The target is a phage repressor protein from Halobacteria, or possibly one domain of it.

Target sequence: MRPTPGWMTMTDLVILEFLNDYNLELAPKPLYRNLNRHGHDIGYSTVRGRLPELAEKGLLVKDSDGYYQLSDLGREYLTGDIDADELEDA

The binder was a 118-residue nanobody, with this starting sequence: EVQLVESGGGLVQPGGSLTLSCAASGSTSSISIMAWYRQAPGKKRELVAGIARTGLANYMDSVKGRFTISRDNAKNSVYLQMNSLRAEDTAVYYCAAYTFAEGLRLYWGQGTLVTVSS

Here is the predicted structure of the unmutated complex.
């Protein structure tokens, strides 16, 4: 067991694992829609609000077109190559 | 398809401890996150804790420091160690499995009752 940092939510973990599983880059609305394709009820405002926070922590990269994808740091964090105390502002 | 079977619920006094277990079967290689939810009578079901394949664990605020989620990938099982139990922890606890095949899909167990009462 590896505790997430206090600022991280379950929605964050779901977003990170989803993007990692498929190595995807998505804008907020398509990401929200794909997360909810099978009736899971994660709100759009919740998804849209978490993406900039994850990028600020270095776990996601946002491109000039507003697409988000998992950063190299994010991938290392999910795989266990680094821990939460190695994240900025953890 | 994923099937989930919970066990370990029961009656316990305030301040006591319980361990819940959940075993997954079926298409278990597709499972990303395993989680525990709970639902008290007349209330909405709420996430208690979730754990990723690599052991990253997230908890709701009211259980942090009291509950520990763990996962055994070889047994396709997830556990919830509940310590310092309070009356407000009384609920039916549900095991859940997240899959991401074509978007998020959740599979649910049947639930196990935890009653915290003096």
């Amino acid at each position: 067991m590896r505790p997430t940092p206090g600022w991280m939510t379950m929605t964050d973990l779901v977003i990170l694992e989803f993007l990692n599983d498929y190595n995807l880059e998505l804008a907020p609305k398509p990401l929200y829609r794909n997360l909810n394709r099978h009736g899971h009820d994660i709100g759009y405002s919740t998804v849209r609000g978490r993406l900039p926070e994850l990028a600020e922590k270095g776990l996601l990269v946002k491109d000039s077109d507003g697409y988000y994808q998992l950063s190299d740091l994010g991938r290392e964090y999910l795989t266990g190559d680094i821990d939460a105390d190695e994240l900025e502002d953890a | 398809e994923v099937q989930l079977v919970e066990s370990g619920g029961g009656l316990v006094q305030p301040g006591g401890s319980l361990t819940l277990s959940c075993a997954a079967s079926g298409s278990t290689s597709s499972i990303s996150i395993m989680a525990w939810y709970r639902q008290a009578p007349g209330k909405k079901r709420e996430l208690v804790a979730g754990i990723a394949r690599t052991g990253l664990a997230n908890y709701m605020d009211s259980v942090k420091g009291r509950f520990t989620i763990s996962r055994d990938n070889a047994k396709n099982s997830v556990y919830l160690q509940m310590n310092s139990l309070r009356a407000e922890d009384t609920a039916v606890y549900y095991c859940a499995a997240y899959t991401f095949a074509e978007g998020l899909r959740l599979y649910w167990g049947q639930g196990t009752l935890v009653t915290v009462s003096s």

The site on the target combined the N-terminal loop, the helix face from Met10 to Tyr22, the region from Asn34 to Ile42, and helical residues Tyr77 to Thr79. Numbering is sequential along each chain, without an antibody scheme. All structures and effects on binding were computed with a model, not measured.

## Mutant 1: position 58

The way I see it, asparagine 58 to glutamate was a large loss for predicted binding. In CDR2, Asn58 had hydrogen-bonded to target Thr4 and the backbone of Met8 and Met10. The mutant could not be placed reliably, perhaps because glutamate cannot donate hydrogen bonds. The starting design remained the current lead.

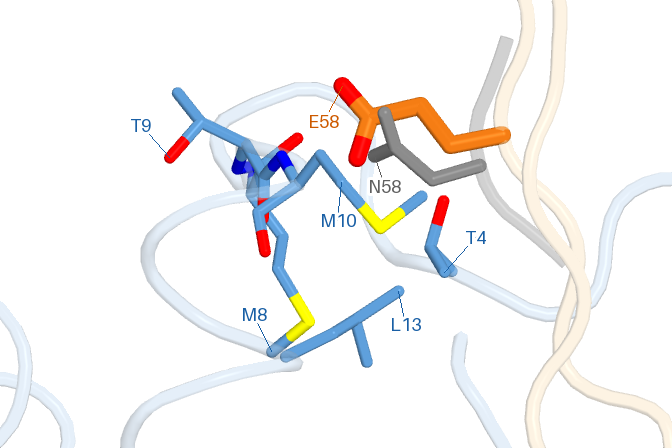
Asparagine 58 to glutamate, with the old side chain gray, the new one orange and target residues, including Thr4, Met8 and Met10, blue. Dashes in these pictures mark polar contacts in a single prediction; the discussion ignores those that don't recur across predictions.

## Mutant 2: positions 58 and 106

By the model's reckoning, asparagine 58 to arginine with leucine 106 to isoleucine made a stronger binder, which became the current lead. Arg58 kept the bond to target Met8 and packing against Met10 but lost asparagine's other hydrogen bonds. In CDR3, Ile106 lay against target His40, as leucine had. These contacts did not explain the gain.

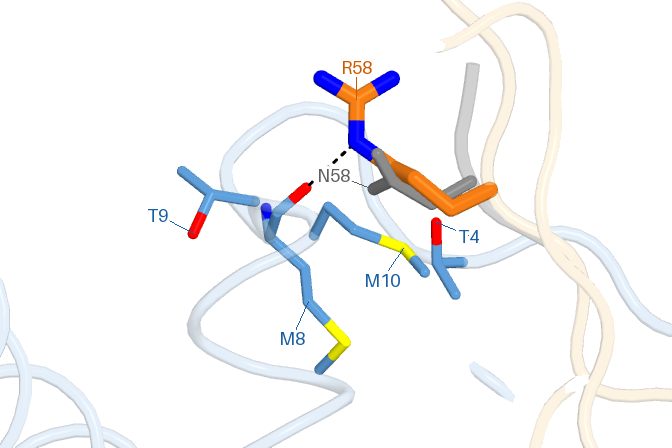
Asparagine 58 to arginine, near target Thr4, Met8, Thr9 and Met10.

## Mutant 3: positions 56 and 104

From what the model said, leucine 56 to phenylalanine with leucine 104 to arginine likely diminished binding greatly. Binder Leu56 had nestled against target Leu13 and Tyr77, and binder Leu104 against target Leu35 and His40. No credible complex emerged, and either added bulk or added charge could have disrupted this packing.

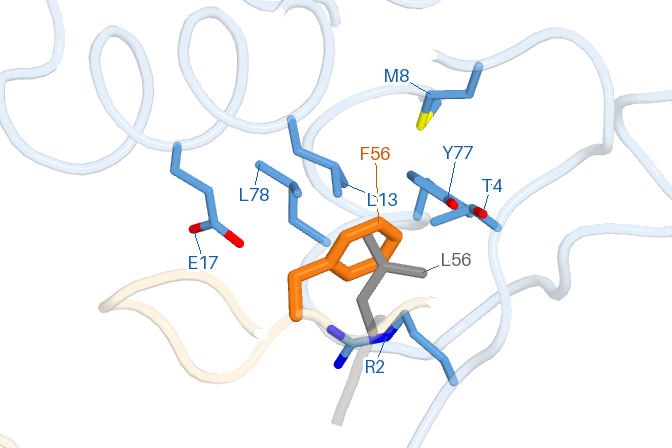
Leucine 56 to phenylalanine, near target Arg2, Leu13 and Tyr77.

## Mutant 4: positions 53 and 102

According to the prediction, the mutant combining arginine 53 to tyrosine and glutamate 102 to methionine bound far worse than the current lead, with no dependable pose. Tyrosine could not preserve the salt bridge from binder Arg53 to target Asp21. Binder Glu102 had bonded to target Arg37 and His38 through its backbone, so the cost of replacing it was less clear.

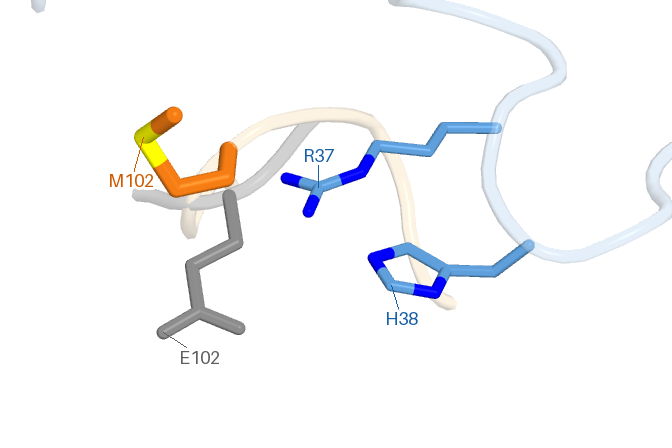
Glutamate 102 to methionine, near target Arg37 and His38.

## Mutant 5: positions 32 and 104

With serine 32 to threonine and leucine 104 to isoleucine, contact with the target was expected to weaken sharply. Ser32 in CDR1 had only grazed target Glu17 and Asp21, while binder Leu104 had made backbone bonds to target Asn34 and His40. Both replacements branch near the backbone, which may have caused crowding, but the pose was too uncertain to tell.

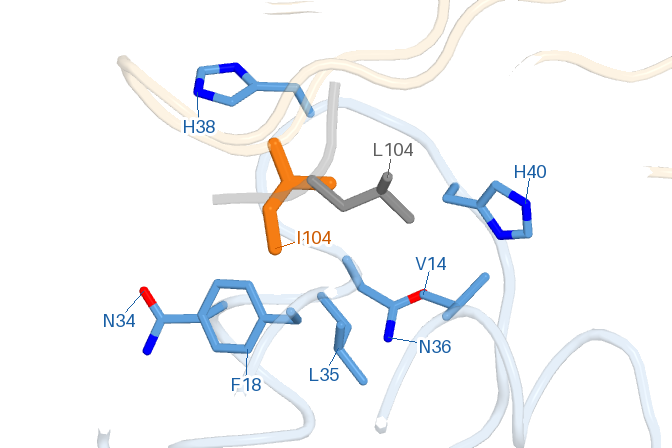
Leucine 104 to isoleucine, near target Asn34, Leu35 and His40.

## Mutant 6: positions 100 and 106

The computed outcome of phenylalanine 100 to proline with isoleucine 106 to glutamate was a severely destabilized complex, with no convincing arrangement. Binder Phe100 had covered target Val14, Glu17, Phe18 and Asp21. Losing that ring, constraining CDR3 with proline, or putting a charge against target His40 could each have contributed.

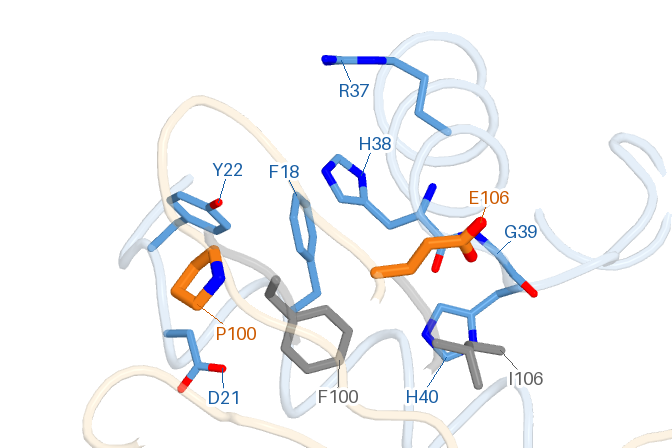
Phenylalanine 100 to proline and isoleucine 106 to glutamate, with target Phe18, Asp21, Tyr22 and His40.

## Mutant 7: positions 54 and 102

As I read it, threonine 54 to serine with glutamate 102 to aspartate was a gain for predicted binding, and both joined the current lead. Binder Ser54 kept the hydrogen bonds to target Arg2 and the Leu78 backbone. The shorter binder Asp102 formed a salt bridge with target Arg37, a possible benefit, although neither mutation was tested alone.

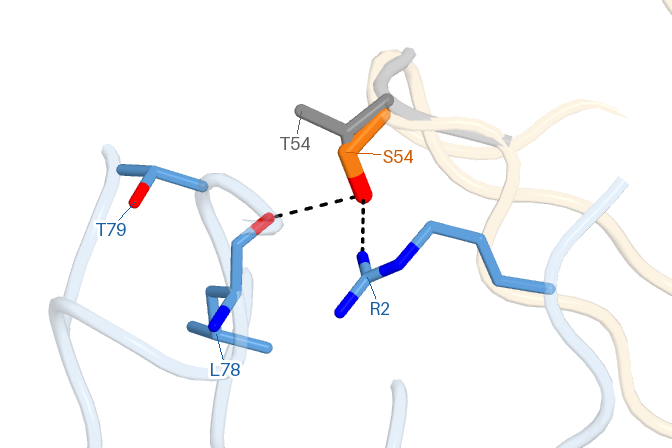
Threonine 54 to serine, near target Arg2, Leu78 and Thr79.

## Mutant 8: positions 56 and 102

By the model's reckoning, leucine 56 to isoleucine with aspartate 102 to proline made a much weaker binder than the current lead. Binder Ile56 kept most of its packing, but both it and neighbouring Ala57 lost a contact with target Thr4. Pro102 rested against target Tyr22 and Arg37, giving up the salt bridge and the backbone bond to His38. Either set of losses could have mattered.

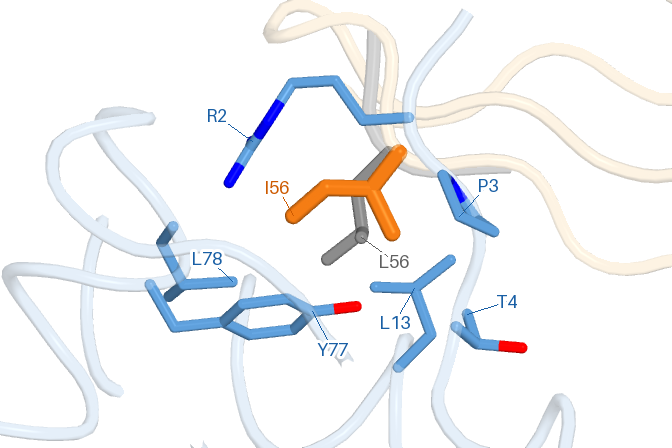
Leucine 56 to isoleucine, near target Thr4, Leu13, Tyr77 and Leu78.

## Mutant 9: position 57

From what the model said, alanine 57 to serine likely had no real effect on binding, and the current lead kept alanine. The backbone bonds to target Arg2 and Thr4 survived, while packing against target Met1 passed to binder Thr68. This position seemed to work mainly through its backbone.

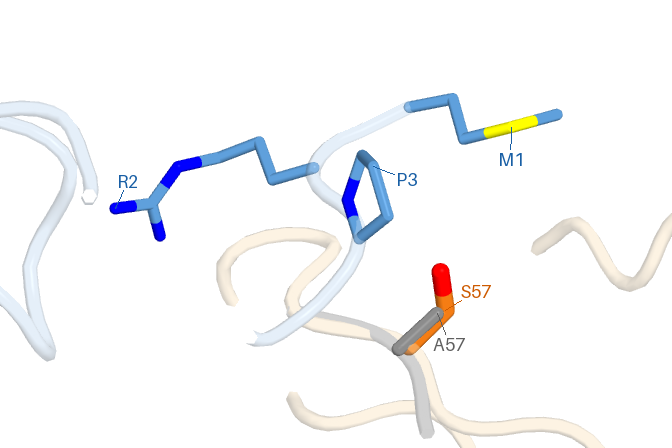
Alanine 57 to serine, near target Met1, Arg2 and Pro3.

## Mutant 10: position 58

According to the prediction, the arginine 58 to asparagine mutant bound better, and it became the current lead. Returning to the starting residue restored hydrogen bonds to target Thr4 and the Met10 backbone, plus packing against Thr9. A short amide that both donates and accepts bonds apparently suited this loop. This hinted, without proving it, that mutant 2 owed its gain to Ile106.

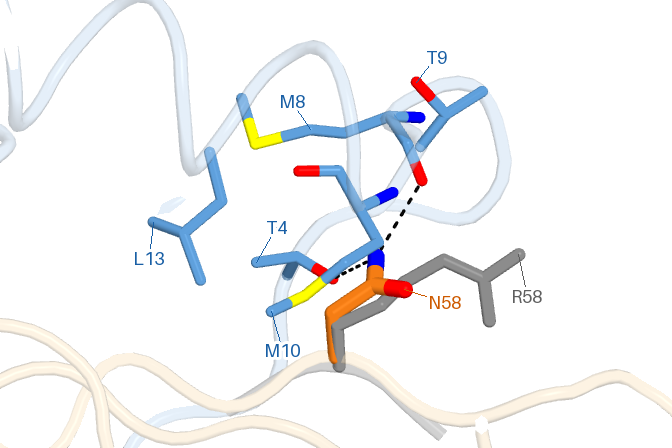
Arginine 58 to asparagine, near target Thr4, Met8, Thr9 and Met10.

## Mutant 11: position 52

With alanine 52 to glutamate, contact with the target was expected to weaken drastically. Ala52 in CDR2 had sat against target Glu17, so a longer, acidic side chain probably brought crowding and repulsion. The model found no trustworthy placement.

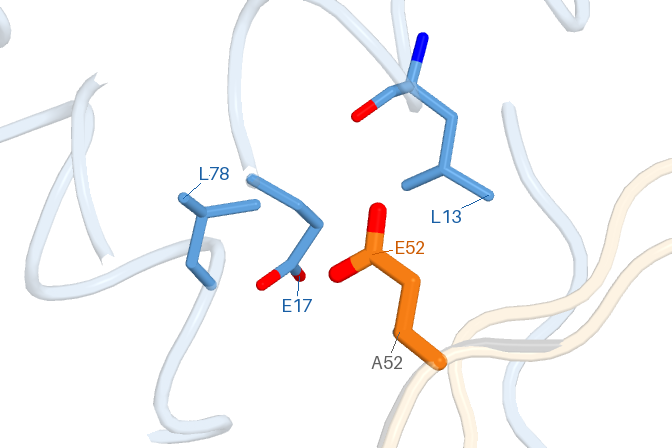
Alanine 52 to glutamate, laid onto the earlier design's pose near target Leu13, Glu17 and Leu78.

## Mutant 12: positions 53 and 104

The modelled outcome of arginine 53 to lysine with leucine 104 to isoleucine was a far less stable complex. Despite keeping the charge, binder Lys53 lost the salt bridge to target Asp21. Binder Ile104 gained target Phe18 but let go of His40. New polar contacts elsewhere evidently did not compensate, and the two effects could not be separated.

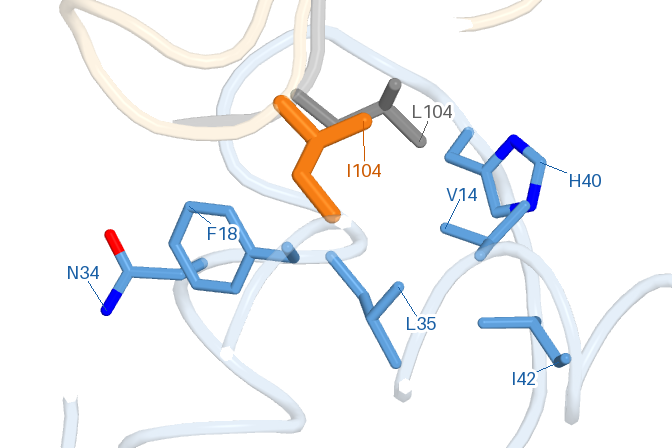
Leucine 104 to isoleucine, near target Phe18, Asn34, Leu35 and His40.

## Mutant 13: positions 58 and 102

To my eye, asparagine 58 to leucine with aspartate 102 to proline was a heavy loss for predicted binding. Binder Leu58 touched target Thr4, Met10 and Leu13 but made none of asparagine's hydrogen bonds. In the current lead, Asp102 held target Arg37 through a backbone bond rather than a salt bridge, and proline replaced that with packing. Lost polar contacts were a plausible cause at either position.

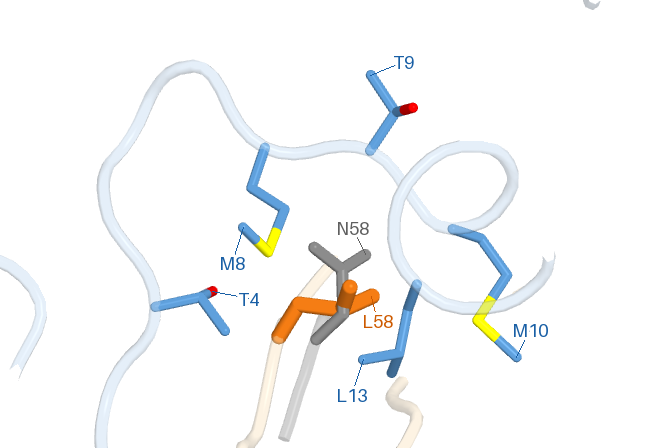
Asparagine 58 to leucine, near target Thr4, Met10 and Leu13.

## Mutant 14: position 98

By the model's reckoning, tyrosine 98 to histidine made a far weaker binder than the current lead. Tyr98 in CDR3 had leaned on target Met10 and Val14, whereas histidine met target His40 instead. Binder Ser54 and Asp102 also lost hydrogen bonds. The smaller, more polar ring seemed a poor match for this hydrophobic patch.

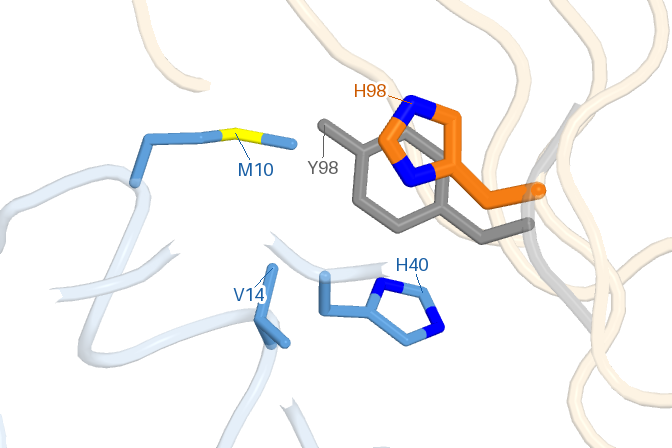
Tyrosine 98 to histidine, near target Met10, Val14 and His40.

## Mutant 15: position 55

From what the model said, glycine 55 to glutamate likely left binding about the same, and it was not carried forward. Binder Glu55 kept the backbone bond to target Arg2 and added packing and a hydrogen bond with Met1. Contacts with a potentially mobile chain end may have been worth little.

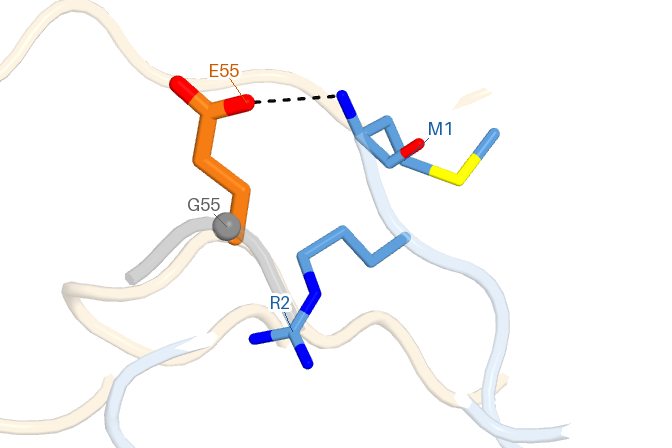
Glycine 55 to glutamate, near target Met1 and Arg2.

## Mutant 16: positions 50 and 98

According to the prediction, the mutant combining glycine 50 to aspartate and tyrosine 98 to histidine bound far worse than the current lead and could not be positioned with confidence. Histidine had already been costly alone. Binder Gly50 had just brushed target Met10 and Leu13, so aspartate may also have forced a charge into nonpolar surroundings.

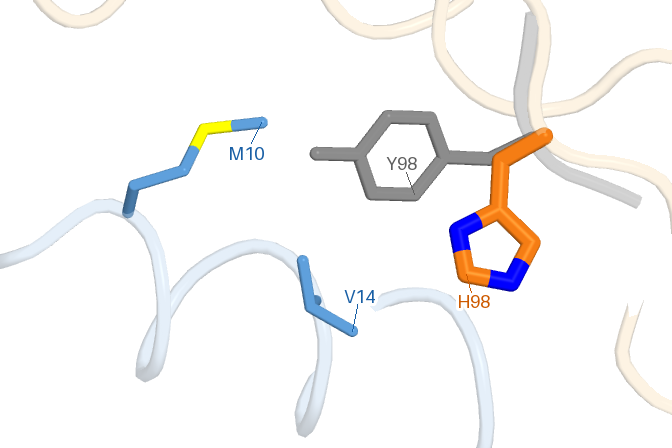
Tyrosine 98 to histidine, laid onto the earlier design's pose near target Met10 and Val14.

## Mutant 17: positions 102 and 105

With aspartate 102 to proline and arginine 105 to serine, contact with the target was expected to weaken greatly. Binder Pro102 lost the backbone bonds to target Arg37 and His38, and binder Ser105 scarcely reached His38, where arginine had packed. Between them, Leu104 lost its hold on target Asn34, Leu35 and His40, suggesting that this part of CDR3 had pulled away.

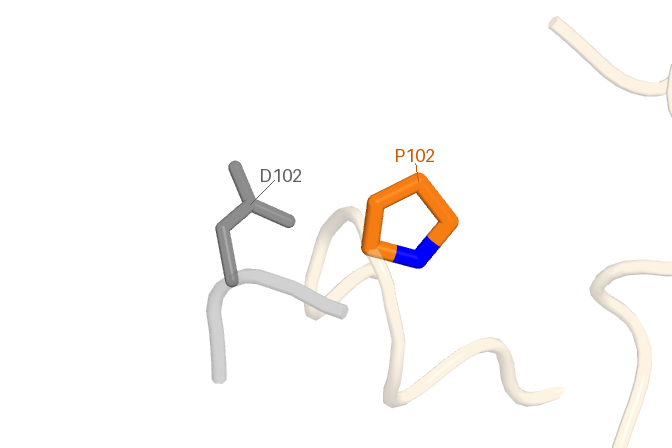
Aspartate 102 to proline, with the old binder laid onto the new pose and no target residue close enough to draw.

## The design and its interface

Mutant 10 was the best overall, ranking far above the start in predicted binding, with a confidently modelled interface. It carried threonine 54 to serine, glutamate 102 to aspartate and leucine 106 to isoleucine.

Final sequence: EVQLVESGGGLVQPGGSLTLSCAASGSTSSISIMAWYRQAPGKKRELVAGIARSGLANYMDSVKGRFTISRDNAKNSVYLQMNSLRAEDTAVYYCAAYTFADGLRIYWGQGTLVTVSS

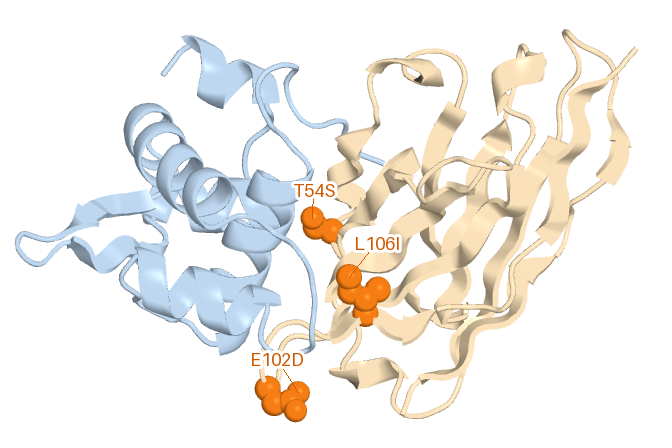
The final complex, with the target pale blue, the binder pale orange and side chains that differ from the start as orange spheres.

In CDR2, the predictions favored backbone pairing from positions 55 and 57 to the target's N-terminal loop, with some freedom in those side chains, and a short amide at 58. They favored a small residue at 52, facing target Glu17. The best design also had a small hydroxyl residue at 54, leucine at 56, and arginine at 53 to reach target Asp21, though these positions were varied only in paired mutations.

The target's helix face around Met10 and Val14 was best served by nonpolar and aromatic cover from binder Tyr98 and Phe100, alongside the unvaried Ile33 and Leu47. Further along CDR3, the favored combination was Asp102, Leu104 and Ile106, supplying backbone bonds and aliphatic packing between target Asn34 and His40.

The predictions argued most directly against glutamate at binder positions 52 or 58 and histidine at 98. Proline at 102 and isoleucine at 104 also looked worth avoiding: every mutant carrying either fared far worse, though always alongside a second mutation.